# An antibody Fv against a Streptomyces DksA C4-type domain-containing protein

A loop leucine sits where the antibody's two chains meet the target, touched by a heavy-chain methionine and a light-chain leucine. It belongs to a DksA C4-type domain-containing protein from Streptomyces, and is flanked by an arginine-bearing surface and a largely hydrophobic patch. All structures and binding effects here are computed; none is measured.

Target sequence: MSDLSRSERIRLNEGLRDWLAYQLRQTERTLDELKREEEEDRRRREVARIEMSWKLQPARVEGAQPMLHRGNCGLYRTQLGYLDKEHVVIALEEFPELVMCEVCAPWGSLGIPRPPGQPGE

Starting Fv: VH: EVQLVESGGGLVQPGGSLRLSCAASGFTIYDYMMHWVRQAPGKGLEWVASIDLEEDDTYYADSVKGRFTISADTSKNTAYLQMNSLRAEDTAVYYCARTFNGYGYTDSYALEYWGQGTLVTVSS VL: DIQMTQSPSSLSASVGDRVTITCRASQDIISDVAWYQQKPGKAPKLLIYSSSTLQSGVPSRFSGSRSGTDFTLTISSLQPEDFATYYCQQPNLFTARFTFGQGTKVEIK

Predicted structure:
Amino acid sequence: MSDLSRSERIRLNEGLRDWLAYQLRQTERTLDELKREEEEDRRRREVARIEMSWKLQPARVEGAQPMLHRGNCGLYRTQLGYLDKEHVVIALEEFPELVMCEVCAPWGSLGIPRPPGQPGE
Amino acid sequence: EVQLVESGGGLVQPGGSLRLSCAASGFTIYDYMMHWVRQAPGKGLEWVASIDLEEDDTYYADSVKGRFTISADTSKNTAYLQMNSLRAEDTAVYYCARTFNGYGYTDSYALEYWGQGTLVTVSS
Amino acid sequence: DIQMTQSPSSLSASVGDRVTITCRASQDIISDVAWYQQKPGKAPKLLIYSSSTLQSGVPSRFSGSRSGTDFTLTISSLQPEDFATYYCQQPNLFTARFTFGQGTKVEIK
């Protein structure tokens, strides 16, 4: 008496399925957008951290000098990590022969004068 | 997921040569500094060699410099240690290890993943 | 090169004891240290990096600290699975050479 026919129930459930599929696609799209934004924010924070840091290129051969770079210097990609300013000061105290990269000029971002004995400008 | 599998250990006479392999999976070795660390029977850990593939730099302990050569083949995702002029004091378990993070991110020098080791015995 | 001196070289302790292991660098260093645990017949396992940060999956009873050139690993309440040998390690960032301490063996009393 109040029963829908089998064909009416099929049609109604097909419509429901289509509506749920649409909602799922919209949710997945929203999740993808949020994940992209989250990754972009993570990358921006990491780049900013590197820009505020320094890195130490070790001596490659016996008798050579280690070299200090700004964190974002393109001439050396470190696998030994980055230094904050406090650690750079300690490195300069412990290794007086430490050379600074003339391309990235890390003394500038450290707020110190050019170290004595560097090649002239 | 991340795995390091050493191979190539064995018995060798003094003055002989041996090549160790470290097959890596779950990461790309080009992006990391790879290390060899050894441990003589009943002794502590001793760093042996490292390779930085991006900078094409290699580093050696004084005890092995001139006799050992670290290398890698990125197409096989495998690091190697060529050991020449072997001595009795080179007898040890040799581990390969990978640094914490790649691409020069913070704290990359800690050795997060280790292989199970391969035994090298130098004896006449 | 920087030398890392661990003390003590061995110790005996009971389950529940507080254990402290010290690693001293031979000179001022610009890097933090890592701590490793090794059980007989097994590869070393990273416990602590950056002197005080626990590796994922390491129990909170482990802690690390730094004071100048002195680095400390502490186990607040020793458990049966903690009987092992412990190593500190750090690089010389000027030369890219790495140094382990000589190790500290923690034994059951």

Numbering runs sequentially along each chain. Antibody residues are marked heavy or light, and unmarked residues are the target's.

## The helical surfaces and the light-chain loops

Trial 1, heavy Gly102Arg/Tyr105Asn with light Thr95Pro, is predicted to be strongly deleterious. Heavy Tyr105 originally lies against Glu46 and Ile50, a surface that asparagine would probably cover poorly. The variant cannot be placed reliably, however, so any of the three mutations could be responsible.

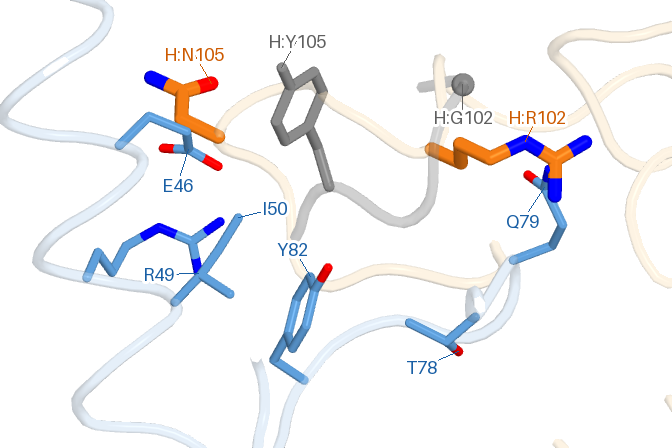
Heavy Tyr105Asn/Gly102Arg laid onto the earlier pose near Glu46, Ile50 and Tyr82, with old side chains gray, new ones orange and target residues blue. Dashes in these pictures mark polar contacts in a single prediction; the text counts only contacts that most of the models share.

Trial 2, heavy Glu54Ile/Gly102Asp with light Ile30Leu, is predicted to be neutral. Heavy position 54 loses its salt bridge to Arg77, while heavy Asp102 gains one to Arg42 but sits near the like-charged Glu39. Light Leu30 keeps Ile90 and Ala91 and releases Leu83 and His87. Gains and losses may cancel, and the starting design stays.

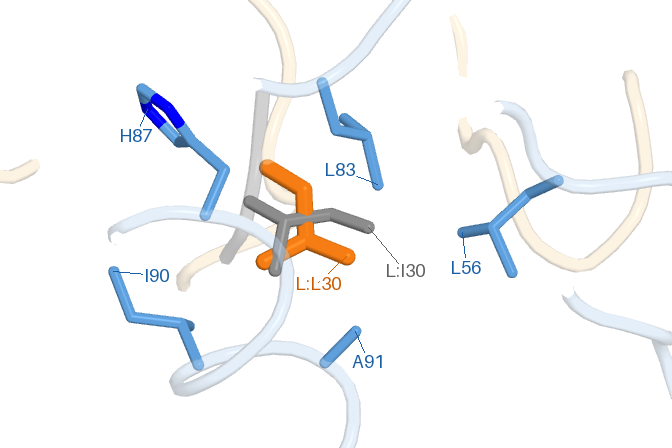
Light Ile30Leu beside Leu83, His87, Ile90 and Ala91.

In trial 3, heavy Glu55Ser with light Phe94Gly, the predicted effect is again neutral. Heavy position 55 gives up its Arg60 salt bridge and its hold on Tyr76 and Arg77. Light position 94 loses the ring that meets Leu56, Pro66, Ala91 and Phe95, retaining only a backbone hydrogen bond to Ala59. New links from heavy Lys65 to Glu62 and light Arg66 to His87 may compensate. Neither mutation is kept.

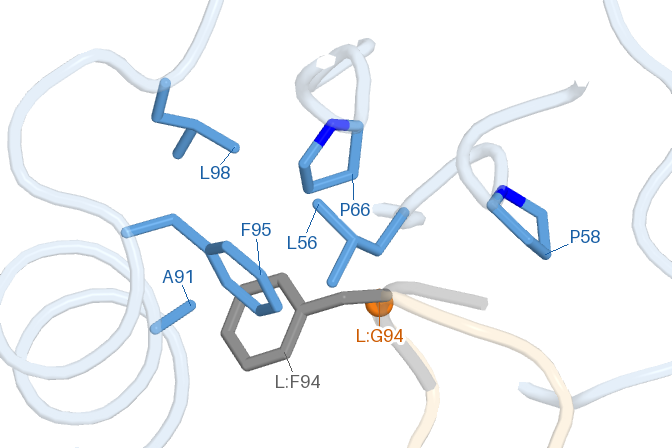
Light Phe94Gly among Leu56, Pro66, Ala91 and Phe95.

Trial 4, heavy Asp57Glu with light Phe94Leu/Ala96Pro, has a negative predicted effect. The original residues pair with Arg60, occupy the hydrophobic patch and touch Pro58, respectively. Without a trustworthy pose, we cannot tell which contact suffers.

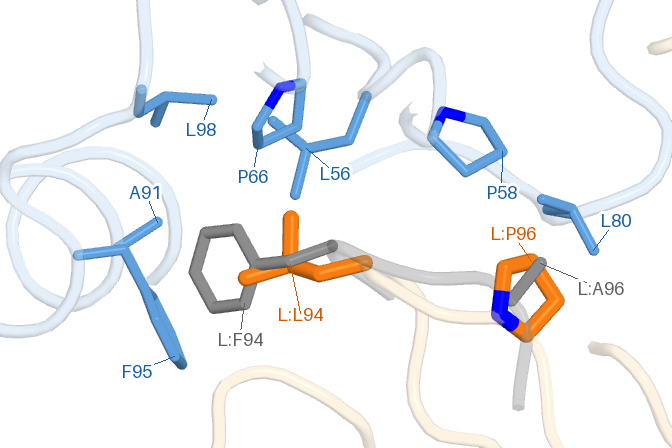
Light Phe94Leu/Ala96Pro near Leu56, Pro58, Pro66 and Phe95.

## The Arg77 loop and the acidic rim

Trial 5, heavy Glu54Arg with light Ala96Gly, is predicted to be beneficial and becomes the best design so far. The local contacts do not explain this: a salt bridge to Arg77 becomes a pair of like charges, and light Gly96 only grazes Pro58 and Leu80. Elsewhere, heavy Tyr105 gains Val47 and light Leu93 gains Leu56, so the Fv may settle a little differently.

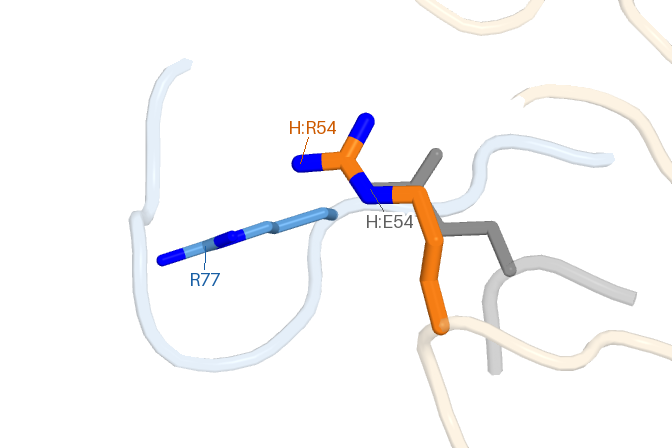
Heavy Glu54Arg next to Arg77.

For trial 6, heavy Asp52Asn/Ser108Glu, the predicted effect is negative. Heavy Asp52 hydrogen-bonds to Thr78 and heavy Ser108 to the Gln79 backbone, whereas their replacements scarcely reach the loop. Heavy Tyr105 also leaves Ile50. Losing the close polar fit is a plausible cause.

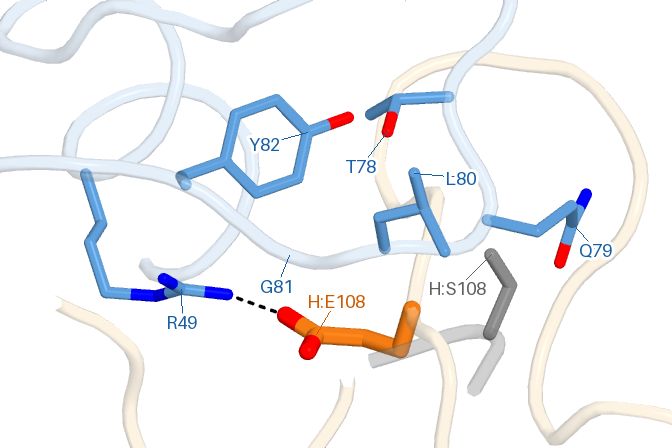
Heavy Ser108Glu along the loop from Thr78 to Tyr82.

Trial 7, heavy Gly104His with light Asp28Arg, comes out neutral in the prediction and is not adopted. Light Arg28 replaces a repulsion near Glu94 with salt bridges to Glu93 and Glu94, and rests on Ile90. Heavy His104 finds no lasting partner. Surface salt bridges often barely repay the cost of shedding water, which may apply here.

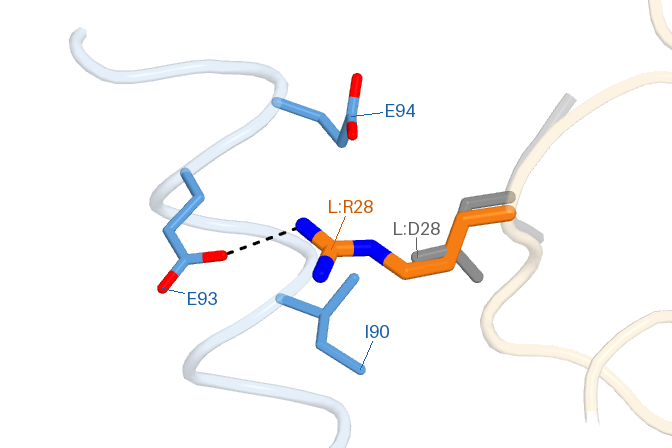
Light Asp28Arg facing Ile90, Glu93 and Glu94.

Trial 8, heavy Arg54His with light Asp28Thr/Leu93Gly, is predicted to be deleterious. Light Thr28 gains a hydrogen bond to Glu94, but heavy His54 only brushes Arg77, and light Gly93 lacks the side chain that covered Leu56, Leu80 and Leu83. That lost hydrophobic contact is the likeliest cause, although it is not tested alone.

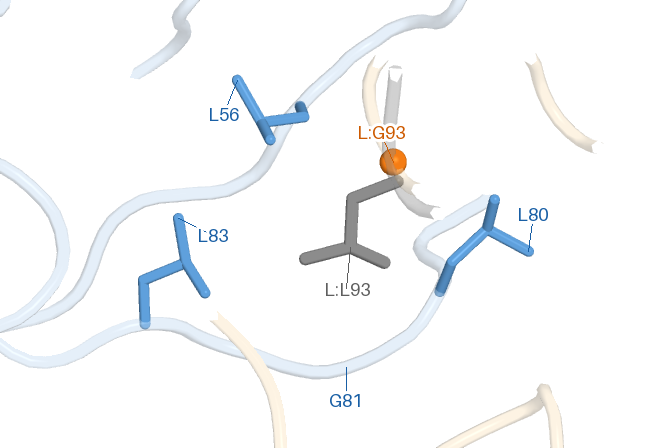
Light Leu93Gly opposite Leu56, Leu80 and Leu83.

## Around Gln79 and Leu80

Trial 9, heavy Glu55His/Tyr109Leu, has a strongly negative predicted effect. Beforehand, heavy Glu55 lies against Tyr76 and hydrogen-bonds to the Arg77 backbone, while heavy Tyr109 touches Leu80. Disturbing two holds on one loop may be too much, but the variant yields no dependable pose to check.

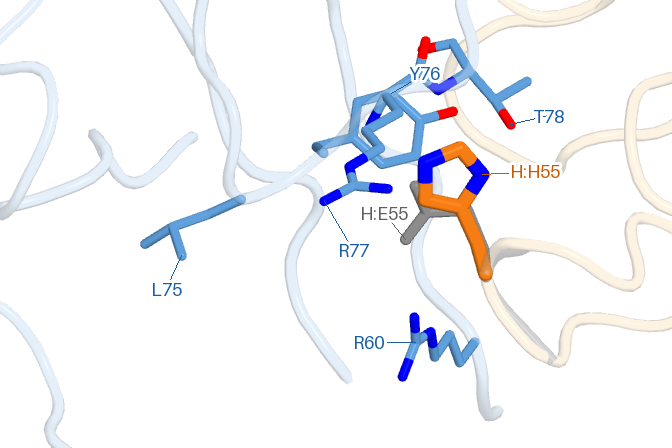
Heavy Glu55His laid onto the earlier pose, with Arg60, Tyr76 and Arg77.

Trial 10, heavy Gly104Glu with light Pro91Leu, is predicted to be neutral. Light Leu91 turns a glancing contact with Leu80 into proper packing, and heavy Glu55 gains a salt bridge to Arg77. Heavy Glu104 has no stable partner, though, and heavy Tyr105 loses Val47. The trial 5 design remains the best so far.

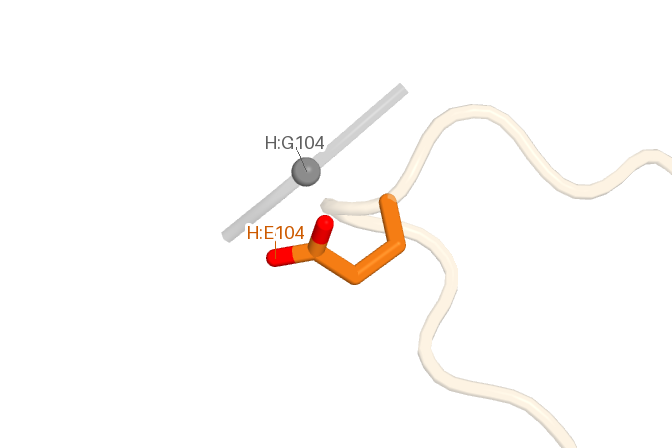
Heavy Gly104Glu, with no target residue near enough to draw.

With trial 11, heavy Thr99Leu/Tyr109Pro, the predicted effect is positive, and both mutations are carried forward. Heavy Leu99 reaches Gln79, where threonine had no regular contact, and heavy Asp52 gains a hydrogen bond to the same glutamine. Heavy Pro109 maintains the Leu80 contact with a smaller ring. A closer fit around Gln79 or a stiffer CDR-H3 could account for the gain.

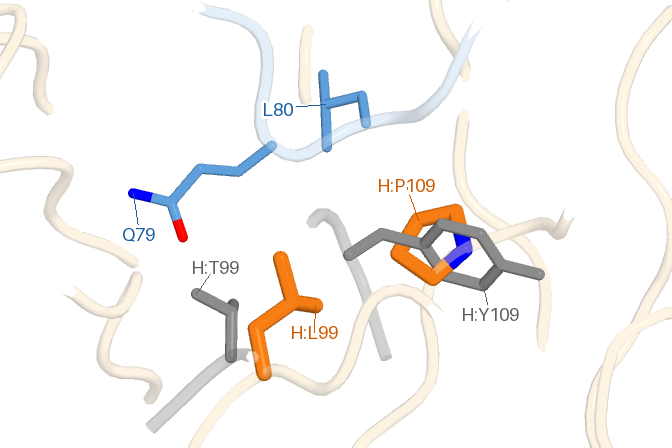
Heavy Thr99Leu/Tyr109Pro against Gln79 and Leu80.

## The hydrophobic patch and the Ile90 helix

Trial 12, heavy Tyr59Phe/Tyr105Phe with light Phe94Ser, is predicted to be deleterious. Heavy Phe59 keeps Pro58, and heavy Phe105 adds Ile50 and Ser53. Light Ser94 retains the Ala59 backbone bond but loses Leu56, Ala91 and Glu94, while light Phe98 leaves Leu80. Since glycine was tolerated at light position 94 in trial 3, ring loss alone is an incomplete explanation. A hydroxyl in a nonpolar patch, or the heavy mutations, may matter too.

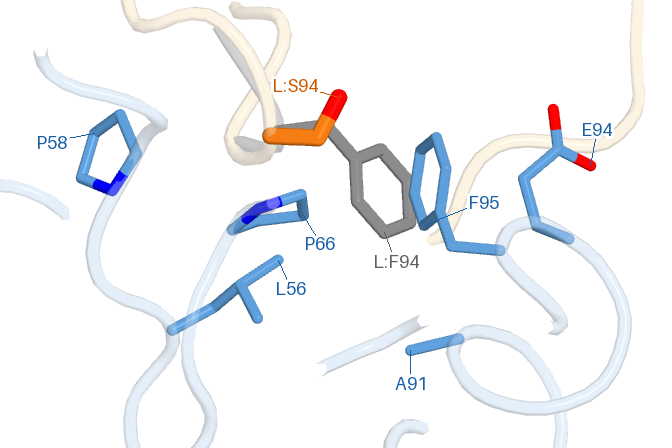
Light Phe94Ser with Leu56, Pro66, Ala91 and Phe95.

Trial 13, heavy Arg54Glu with light Ile30Leu, gives a negative predicted effect. Heavy Glu54 restores the Arg77 salt bridge, but loses the backbone hydrogen bond to Arg77 and the Gln79 packing that arginine now provides. The bond from heavy Asp52 to Gln79 also goes. Light Leu30 exchanges Leu83 and Ala91 for Ile90. Together with trial 5, this suggests that arginine suits heavy position 54 better than glutamate, though neither trial isolates it.

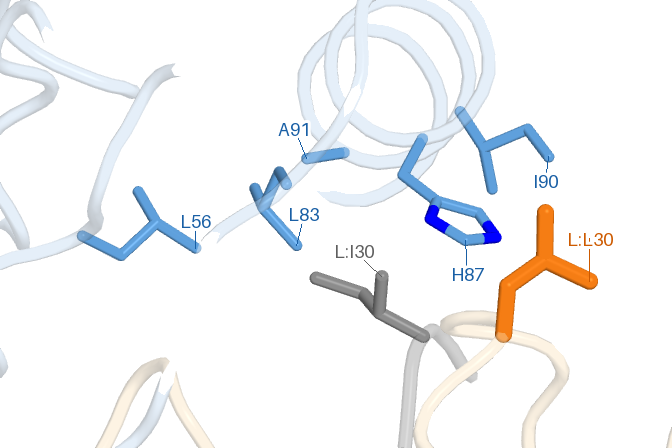
Light Ile30Leu near Leu83, His87, Ile90 and Ala91.

Trial 14, light Asp28His/Ser31Lys/Pro91Val, is predicted to be beneficial, making it the best design so far. Light His28 removes the negative charge beside Glu94 and lies against both it and Ile90. Light Lys31 spans a gap that serine did not, hydrogen-bonding to the Tyr82 backbone and touching Leu83. Light Val91 just skims Leu80. Heavy Thr106 also picks up Leu83, so the gain may be shared among several contacts.

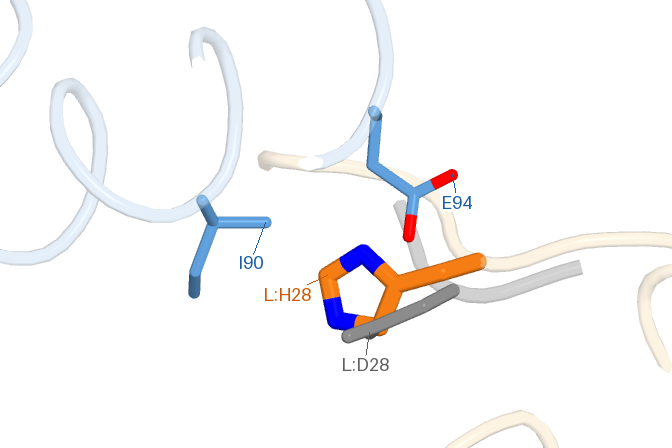
Light Asp28His beside Ile90 and Glu94.

## The heavy-chain CDR3 loop

Trial 15, heavy Tyr103Glu/Asp107Pro, is predicted to be neutral and is set aside. Heavy Tyr103 only grazes Glu46, as heavy Asp107 does Leu80 and Gly81, so there is probably little to lose when their replacements disengage. Heavy Tyr105 also drops its backbone bond to Tyr82 without evident cost.

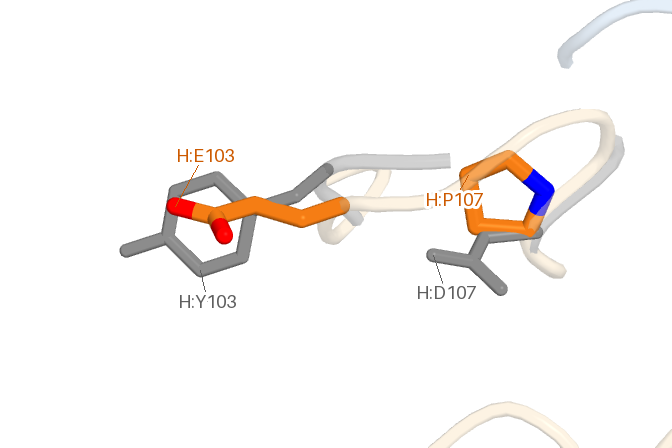
Heavy Tyr103Glu/Asp107Pro, with no target residue within drawing distance.

In trial 16, heavy Leu99Asp/Tyr105Phe/Pro109Arg, the predicted effect is negative. Heavy Asp99 no longer contacts Gln79, and heavy Met33 and heavy Asp52 lose their hydrogen bonds to it. Heavy Phe105 moves from Ser53 and Tyr82 toward Ile50. Heavy Arg109 keeps Leu80 and bonds to the Gln79 backbone, but apparently cannot make up for the looser enclosure of that glutamine.

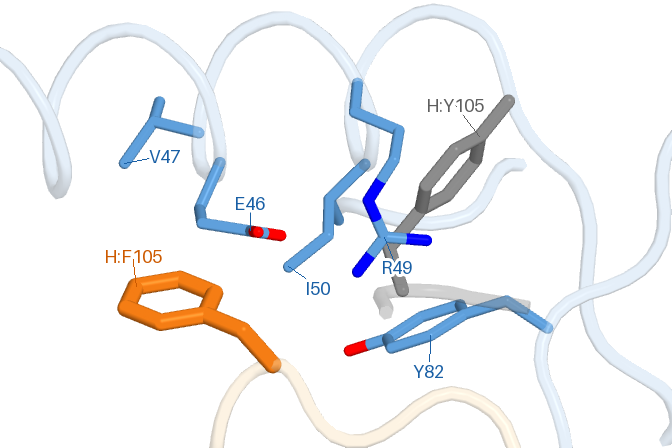
Heavy Tyr105Phe near Arg49, Ile50 and Tyr82, with the old binder laid onto the new pose.

## The whole interface

The best design overall comes from trial 14 and carries heavy Glu54Arg/Thr99Leu/Tyr109Pro with light Asp28His/Ser31Lys/Pro91Val/Ala96Gly. Their combined predicted effect is strongly positive relative to the start, with moderate confidence in the modelled interface.

Final Fv: VH: EVQLVESGGGLVQPGGSLRLSCAASGFTIYDYMMHWVRQAPGKGLEWVASIDLREDDTYYADSVKGRFTISADTSKNTAYLQMNSLRAEDTAVYYCARLFNGYGYTDSPALEYWGQGTLVTVSS VL: DIQMTQSPSSLSASVGDRVTITCRASQHIIKDVAWYQQKPGKAPKLLIYSSSTLQSGVPSRFSGSRSGTDFTLTISSLQPEDFATYYCQQVNLFTGRFTFGQGTKVEIK

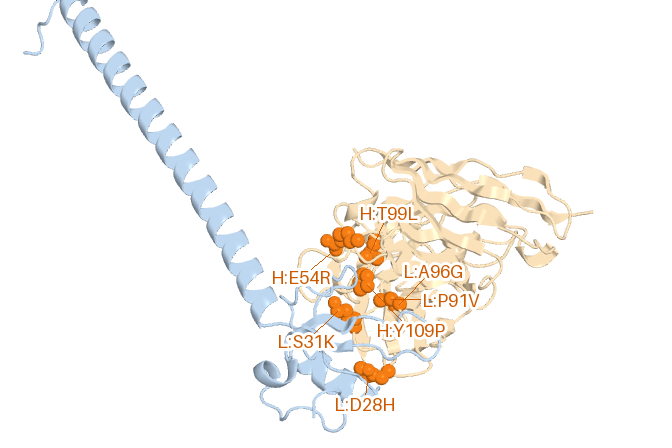
The final complex, with the target pale blue, the binder pale orange and side chains that differ from the start as orange spheres.

The predictions favor a binder that closely surrounds the loop from Arg77 to Leu83. Gln79 takes a hydrogen bond from heavy Asp52 and packing from the longer heavy Arg54 and heavy Leu99. Leu80 suits nonpolar partners, here heavy Pro109, light Leu93 and light Phe98, while the aromatic heavy Tyr105 covers Arg49 and Tyr82. On one flank, acids at heavy positions 55 and 57 meet Arg60. On the other, light Ile30 and light Phe94 cover hydrophobic surface, light Lys31 reaches the Tyr82 backbone, and a non-acidic light residue 28 faces Glu94.

The predictions disfavor combinations that loosen the hold on Gln79, strip the side chain from light Leu93 or replace heavy Tyr105, and added salt bridges bring no reliable predicted gain. Because every trial changes several residues, each of these preferences remains an inference.